Student: The target is an arginyl-tRNA synthetase from a Flavobacteriaceae bacterium, possibly just one domain: MLRNVSYKNEKQELEINELVGKPFGLFKRIKEGGVGSGKLLITKADKDIENLLILDHNLNYCNIEMRPNGIIVYFRVLLETYAIIIPYYKLVIFKVDAQEYTLNIDQKFVKIKVKGKGNHGFFRRIMEQKAIDYDKYKIN

The starting antibody Fv is: VH: EVQLQQSGAELVRPGASVKLSCTASGFSFTFDVIHWVKQRPEQGLEWIGRIFPEIGRTRYAPKFQDKATITADTSSNTAYLQLSSLTSEDTAVYYCTRGDLNLDNTKEYWGQGTTLTVSS VL: DIQMTQTTSSLSASLGDRVTISCRASQDISNKLNWYQQKPDGTVKLLIYYTNKLQSGVPSRFSGSGSGTDYSLTISNLEQEDIATYFCQQNRLYPFTFGGGTKLEIK

Here is the predicted structure of the unmutated complex.
């Protein structure tokens, strides 16, 4: 789900929370690693995301927030902030080489260049949450 | 081309242990889910368990909890199935598979199978 | 554990025929039902996932249907390459379980 999140919107915030869960509590955020990535570079994406990205001549940076039931990818286009809201059950992560990840959402994708052990560690923690979420629906 | 290549046939004695391997080519399975399945001629297919290779998180069918150990080495793109305290009931073909989710971009693949024979 | 039953262990049919293979679950599996084909050489591949969705590269003569506890695989216009054993499998709940298989032979 792609949304313009530049301004606070109570209805949109509830929609996002319904899809990926509420933000983690303060204790979880203080726990080792936190719940947000550092700055990451978008290198390629599907058409609708690419059409937004080409409007901005600056480098296409993003940040990822981890939620209990999914992730949110934030990126800027000029003065506006967009979010890709991705539940874990729709998320597939590919590591094509040492520094590049592909996030697949159903039939859409975003390629992200990742630098630093902290950011690579963040992706492992996303996989841990995805695995917990995966098991949640298969245990009676 | 994406493939899962399994190790060759094994002939082992009762009471021993064996470690079977499954190597991915044409992709990195680091963020995938890898399953192991047992097949005996008269008893069909049995799901043994699965691993998330990047994080090492495993889950086993209760029947295999004390029999099987699933591991992965992401640097070699290889998953392993270790079977302990072998008996004749462990004589089977063992398959590794990738993926079982309804994700459009993840195609499920099966290895060619590894025949294990437990004989004295 | 959810038991998967394929009451028909073998079928014989002619080229060009339409064949239906049944699978029953011991409880509701909410359409989380897959169909696998195993060729005589042991090669296994996924045909259908989530009851009726064709895996990439699978011919359109394969189709799936069902809900709740009752599911079926239909093969229309049978071809020689369809000689195989067909297994259903549920992935609703751990442990994932398979049907006993239905061996398809062509007359």
């Amino acid at each position: 789900m792609l949304r313009n999140v530049s301004y606070k919107n109570e209805k949109q915030e509830l929609e996002i929370n319904e899809l990926v869960g509420k933000p983690f509590g303060l204790f979880k955020r203080i726990k080792e690693g936190g719940v947000g990535s550092g700055k990451l570079l978008i290198t390629k994406a599907d058409k609708d995301i690419e059409n937004l990205l080409i409007l901005d001549h600056n480098l296409n940076y993003c940040n990822i927030e981890m939620r209990p039931n999914g992730i949110i990818v934030y990126f800027r286009v000029l003065l506006e902030t967009y979010a890709i809201i991705i539940p874990y059950y729709k998320l597939v992560i590919f590591k094509v080489d040492a520094q590049e990840y592909t996030l697949n959402i159903d039939q859409k994708f975003v390629k992200i260049k990742v630098k630093g052990k902290g950011n690579h560690g963040f992706f492992r923690r996303i996989m841990e949450q995805k695995a917990i979420d995966y098991d949640k629906y298969k245990i009676n | 081309e994406v493939q899962l290549q399994q190790s060759g046939a094994e002939l082992v004695r009762p009471g021993a242990s064996v470690k079977l391997s499954c190597t991915a080519s044409g992709f990195s399975f680091t963020f995938d889910v890898i399953h192991w399945v047992k097949q005996r001629p008269e008893q069909g297919l049995e799901w043994i368990g699965r691993i998330f290779p990047e994080i090492g998180r495993t889950r086993y069918a209760p029947k295999f909890q004390d029999k099987a150990t699933i591991t992965a080495d992401t640097s070699s793109n290889t998953a392993y199935l270790q079977l302990s305290s072998l008996t004749s009931e462990d004589t089977a073909v063992y398959y590794c598979t990738r993926g079982d989710l309804n994700l459009d971009n993840t195609k499920e693949y099966w290895g060619q199978g590894t025949t294990l024979t437990v004989s004295s | 554990d959810i038991q998967m039953t394929q009451t028909t262990s073998s079928l014989s049919a002619s080229l060009g025929d339409r064949v239906t293979i049944s699978c029953r679950a011991s409880q509701d599996i909410s359409n989380k039902l897959n169909w696998y084909q195993q060729k005589p050489d042991g090669t296994v591949k996924l045909l259908i996932y989530y009851t009726n969705k064709l895996q990439s590269g699978v011919p359109s003569r394969f189709s799936g249907s069902g809900s709740g506890t009752d599911y079926s695989l239909t093969i229309s216009n049978l071809e020689q390459e369809d000689i195989a054993t067909y297994f259903c499998q549920q992935n609703r709940l751990y442990p994932f379980t398979f049907g006993g298989g239905t061996k398809l032979e062509i007359k």

Where do they meet?

Tutor: On the target's helical stretch from R124 to K138, the tail I139 and N140, and a strand around V92 to V96. All structures and binding changes here are computed, not measured. Numbering is sequential along each chain; binder residues are marked VH or VL, and unmarked ones are the target's.

Student: What does VH F52G do?

Tutor: This CDR-H2 ring rests against M127, A131 and Y134. Glycine is predicted to weaken binding greatly, and no reliable pose emerges. Removing the ring probably leaves a hole against the helix.

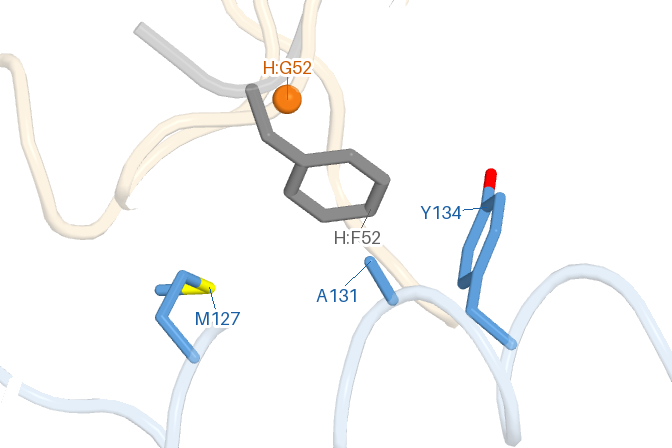
VH F52G beside M127, A131 and Y134, with old side chains gray, new ones orange and target residues blue. In every panel, a dashed line is a polar contact in that particular model; the discussion ignores those that don't recur across predictions.

Student: And VL N91D, in CDR-L3?

Tutor: The asparagine makes a backbone hydrogen bond to K138. Predicted affinity is higher, so this becomes the running best. The bond stays, and VH L101 now touches M127. A negative charge probably suits the nearby lysine, though no salt bridge appears.

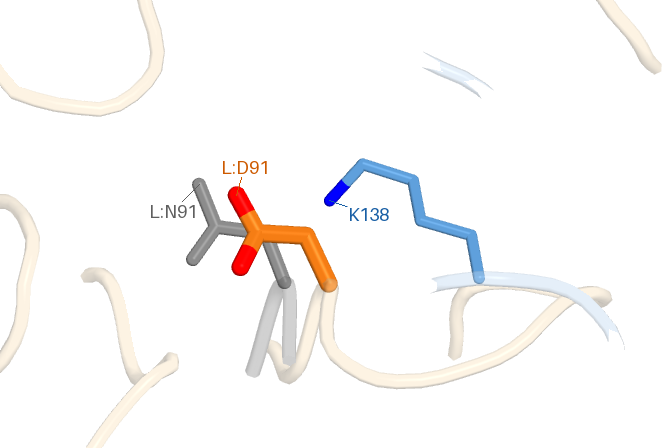
VL N91D with K138.

Student: What about VH I55E?

Tutor: This CDR-H2 isoleucine lies against M127 and E128. The mutant comes out far behind in the prediction, without a dependable pose. Glutamate likely sacrifices nonpolar contact and repels E128.

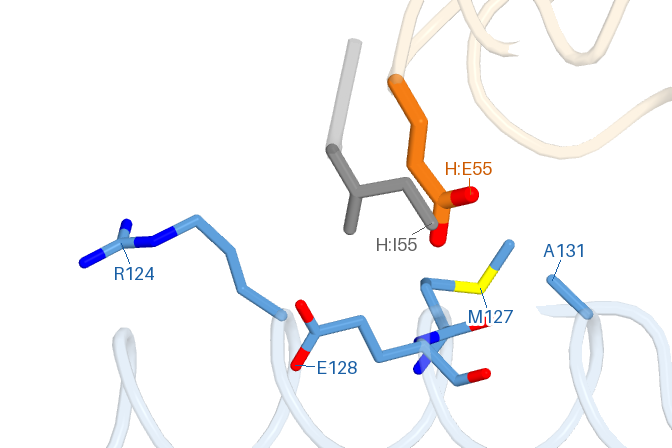
VH I55E near R124, M127, E128 and A131.

Student: How does VL Y94M fare?

Tutor: The tyrosine hydrogen-bonds to D135, contacts D135, K138 and I139, and pairs backbones with K138. Predicted affinity is much lower, and the pose is uncertain. Methionine offers neither ring nor hydroxyl, which may be why.

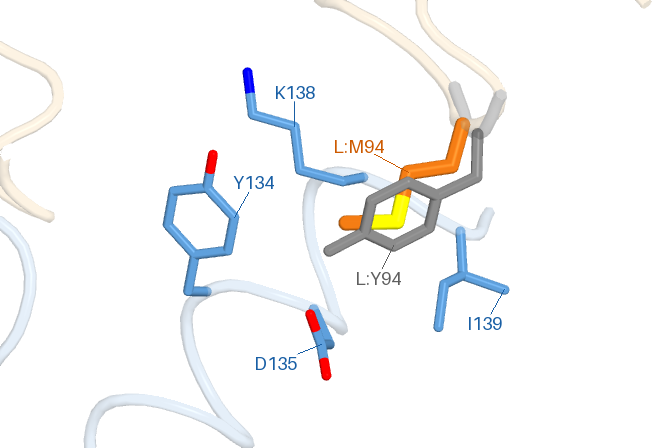
VL Y94M among Y134, D135, K138 and I139.

Student: And VH K107R, in CDR-H3?

Tutor: The lysine has no lasting target contact. Arginine is predicted to strengthen binding and joins the running best. It makes no steady contact either. VH R59 gains a salt bridge to D135, while VH F31 and VH L101 lose some packing, so the contacts offer no clear explanation.

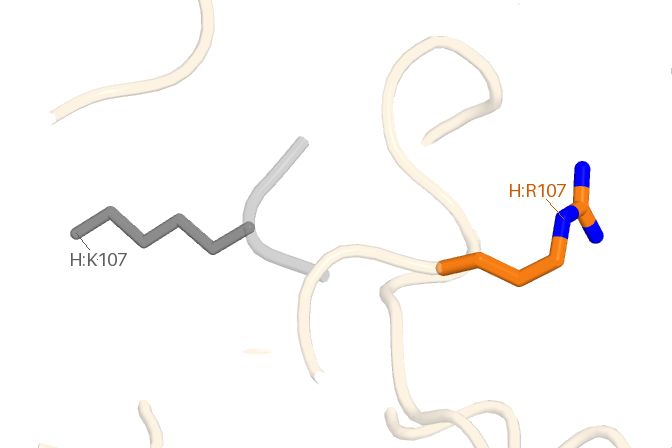
VH K107R, with no target residue close enough to draw.

Student: What about VH L103Y with VL K32N/R92K?

Tutor: VH L103 has no steady contact, VL K32 sits near the like-charged K138, and VL R92 hydrogen-bonds to Y137's backbone. The trio comes out ahead in the prediction and is kept. VH Y103 reaches V92, VL N32 removes the like-charge pairing, and VL K92 only grazes Y137 and K138. The VH R59 salt bridge disappears. Added packing and less repulsion may help, but no mutation can be credited alone.

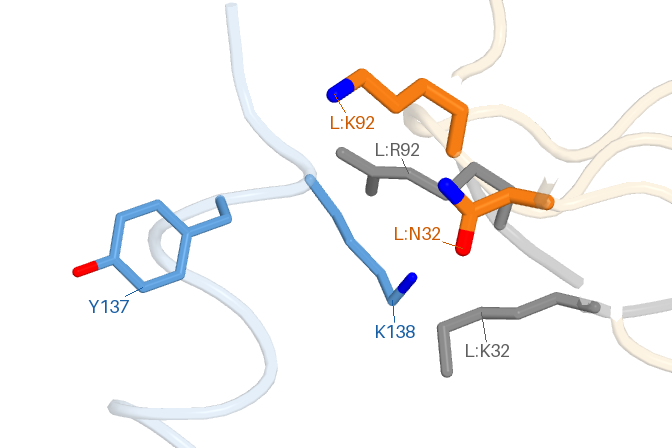
VL K32N/R92K near Y137 and K138.

Student: And VH T30I, in CDR-H1?

Tutor: The threonine just brushes F94. Predicted affinity is far lower. Isoleucine reaches I93, K95 and M127, but VH F29 loses V96. The extra bulk may unsettle the loop despite the added contacts.

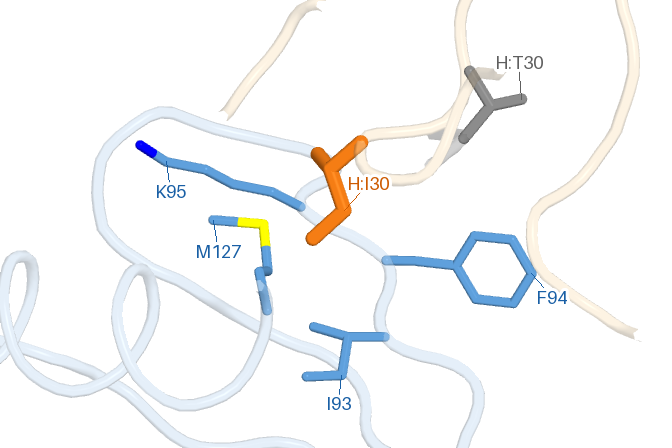
VH T30I with I93, F94, K95 and M127.

Student: What happens with VH F31L/I55V and VL Y94F?

Tutor: VH F31 contacts I93, M127 and K130, VH I55 meets M127 and E128, and VL Y94 holds D135 and K138. The combination is predicted to weaken binding sharply. All three keep their packing partners, but the hydrogen bond to D135 goes, as does VH F29's contact with V96. The missing hydroxyl is a suspect, though the two smaller side chains could also matter.

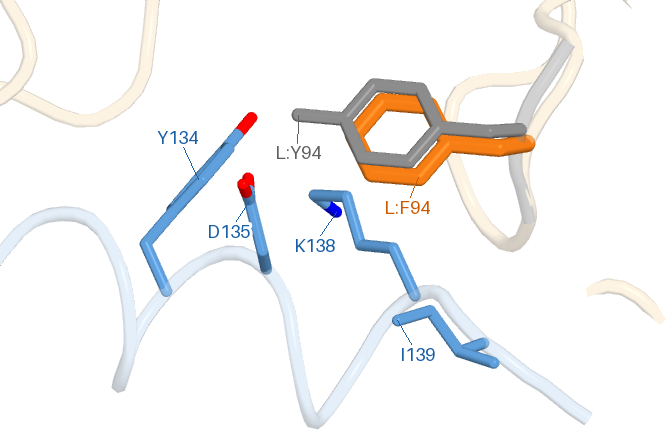
VL Y94F beside Y134, D135, K138 and I139.

Student: And VH L101Y?

Tutor: This CDR-H3 leucine nestles against K130, A131 and Y134. The mutant comes out behind in the prediction. Tyrosine hydrogen-bonds to M127's backbone and touches M127 and K130, but gives up A131 and Y134, while VH F29 leaves the strand. Leucine seems the better shape here.

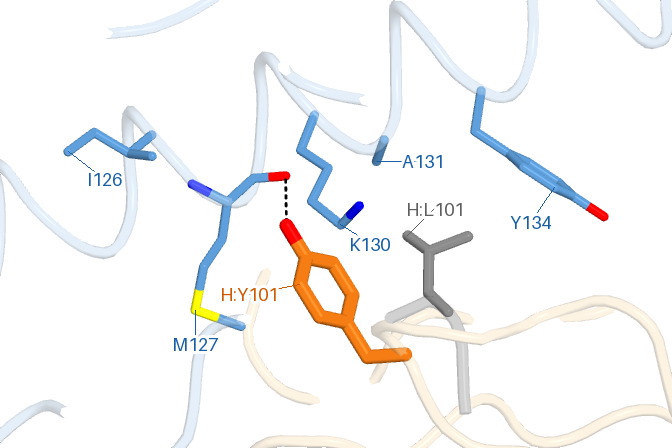
VH L101Y near M127, K130, A131 and Y134.

Student: How about VH F31M?

Tutor: The ring spans strand and helix through I93, M127 and K130. Predicted affinity is lower. Methionine keeps those partners, but VH F29 loses F94 and V96. A rigid ring may support the loop better than a flexible chain.

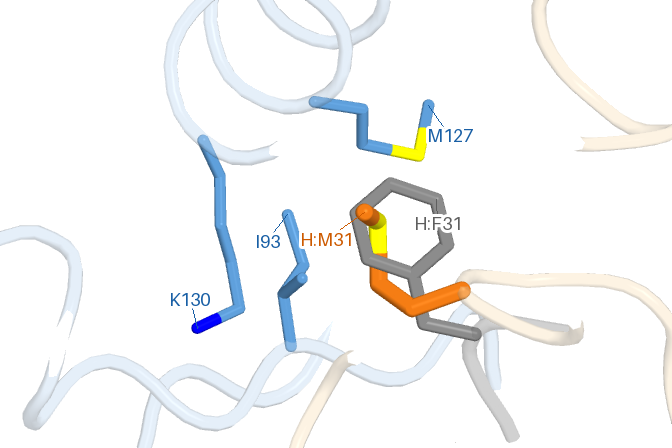
VH F31M with I93, M127 and K130.

Student: What does VH N102D do?

Tutor: This CDR-H3 asparagine touches V92 and hydrogen-bonds to I93's backbone. Aspartate is predicted to weaken binding severely. The pose moves, the bond vanishes, and the new charge lies near the target's D106. Losing the amide's hydrogen donor probably hurts, with repulsion adding to the cost.

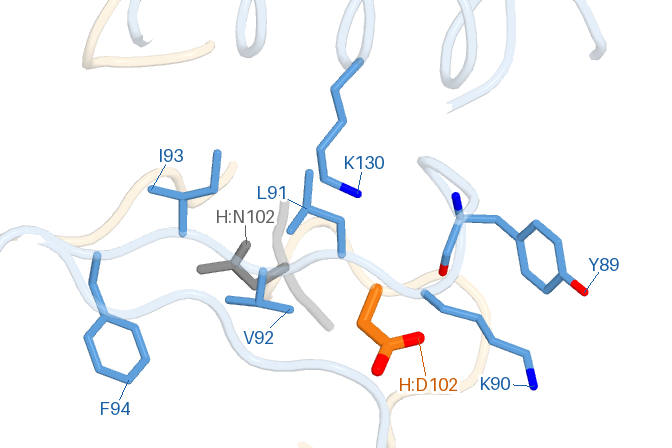
VH N102D near V92, I93, F94 and K130.

Student: And VH R59W?

Tutor: This CDR-H2 arginine leans on I139. Predicted affinity is lower with tryptophan. It still contacts I139, but VH F31 loses I93. Positive charge may be preferable near D135, even without a steady salt bridge.

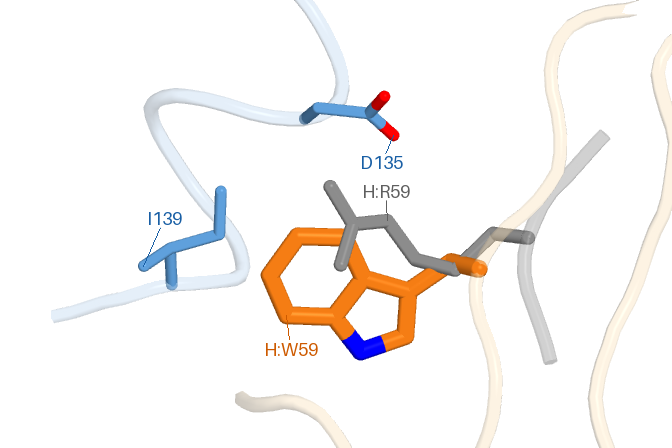
VH R59W with D135 and I139.

Student: What about VH R50Y/E54L/T106D?

Tutor: VH R50 forms a salt bridge with D135, VH E54 contacts M127 and makes a backbone hydrogen bond to R124, and VH T106 skims Y134. The mutant comes out far behind in the prediction. VH Y50 touches Y134 and hydrogen-bonds to D135, VH L54 keeps only M127, and VH D106 has no steady partner. Losing the salt bridge and the R124 bond may be costly, but the effects cannot be separated.

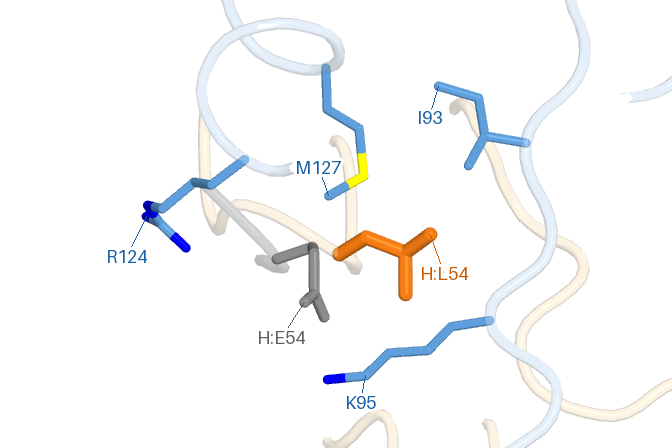
VH E54L near I93, K95, R124 and M127.

Student: And VH F29D/T30P with VL D91N?

Tutor: VH F29 covers F94 and V96, VH T30 grazes F94, and VL D91 has its backbone bond to K138. Predicted affinity is drastically lower. VH D29 keeps only F94, VH P30 touches M127, and VL N91 retains the bond. VH N102 and VH Y103 lose their holds on I93 and V92, respectively. A weaker grip on the strand could contribute, as could undoing the earlier VL gain.

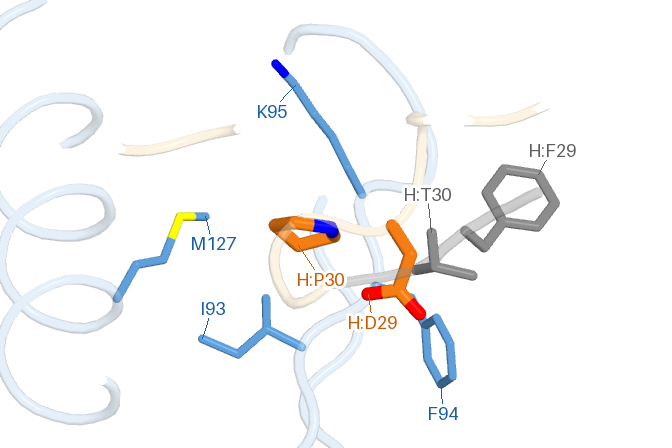
VH F29D/T30P with I93, F94, K95 and M127.

Student: How does VL Y94I do?

Tutor: The tyrosine still packs against and hydrogen-bonds to D135 and K138. Isoleucine is predicted to weaken binding greatly, leaving no trustworthy pose. As with methionine, a nonpolar side chain apparently cannot replace the hydroxyl-bearing ring.

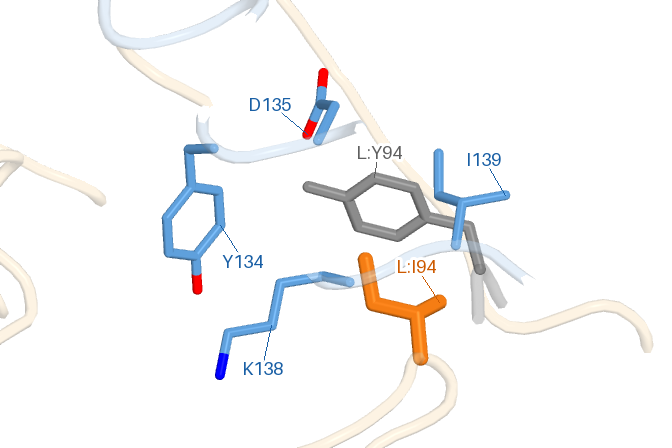
VL Y94I among Y134, D135, K138 and I139.

Student: And VH F52W?

Tutor: In the running best, this ring sits on A131. Predicted affinity is much lower. Tryptophan adds Y134, but VH L101 loses A131, VH F31 loses K130 and VH F29 loses V96. Taken with glycine, this suggests a space sized for phenylalanine.

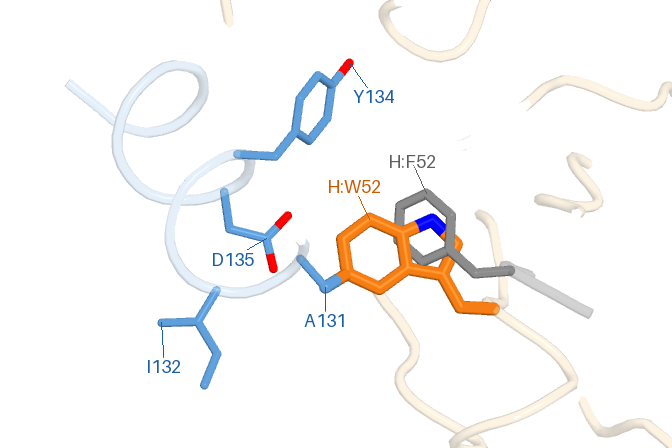
VH F52W beside A131, I132, Y134 and D135.

Student: What about VH N102L?

Tutor: The asparagine contacts V92 and bonds to I93's backbone. Leucine comes out far behind in the prediction. It touches K90 and V92, but the bond is gone and the pose shifts. Both charged and nonpolar replacements move the pose, suggesting that the amide helps position the binder.

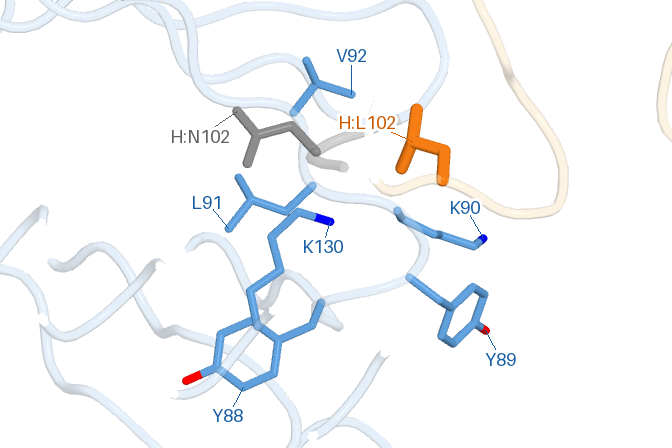
VH N102L near K90, L91, V92 and K130.

Student: Which design is best overall?

Tutor: The one carrying VH L103Y/K107R and VL K32N/N91D/R92K, with a confidently modelled interface and far higher predicted affinity than the start: VH: EVQLQQSGAELVRPGASVKLSCTASGFSFTFDVIHWVKQRPEQGLEWIGRIFPEIGRTRYAPKFQDKATITADTSSNTAYLQLSSLTSEDTAVYYCTRGDLNYDNTREYWGQGTTLTVSS VL: DIQMTQTTSSLSASLGDRVTISCRASQDISNNLNWYQQKPDGTVKLLIYYTNKLQSGVPSRFSGSGSGTDYSLTISNLEQEDIATYFCQQDKLYPFTFGGGTKLEIK

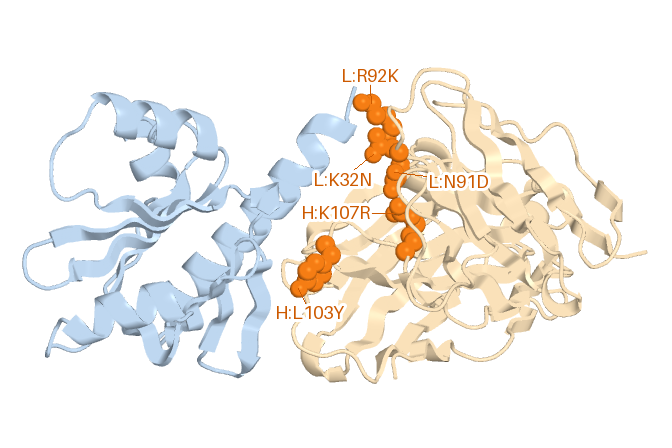
The final complex, with the target pale blue, the binder pale orange and changed side chains as orange spheres.

Student: So what does this target want?

Tutor: Along the helix, the predictions favor well-fitted nonpolar side chains: phenylalanine at VH 31 and 52, isoleucine at VH 55 and leucine at VH 101. On the strand, they favor the amide of VH N102, with VH F29 and VH Y103 supplying packing. D135 is met by VH R50, VH R57 and the hydroxyl of VL Y94, while K138 appears to prefer aspartate at VL 91 and perhaps a neutral VL 32.

They argue against acids at VH 55 or 102, nonpolar replacements for VL Y94 or VH N102, and extra bulk at VH 30, 52, 59 or 101. A new contact counts for little when its neighbors lose theirs.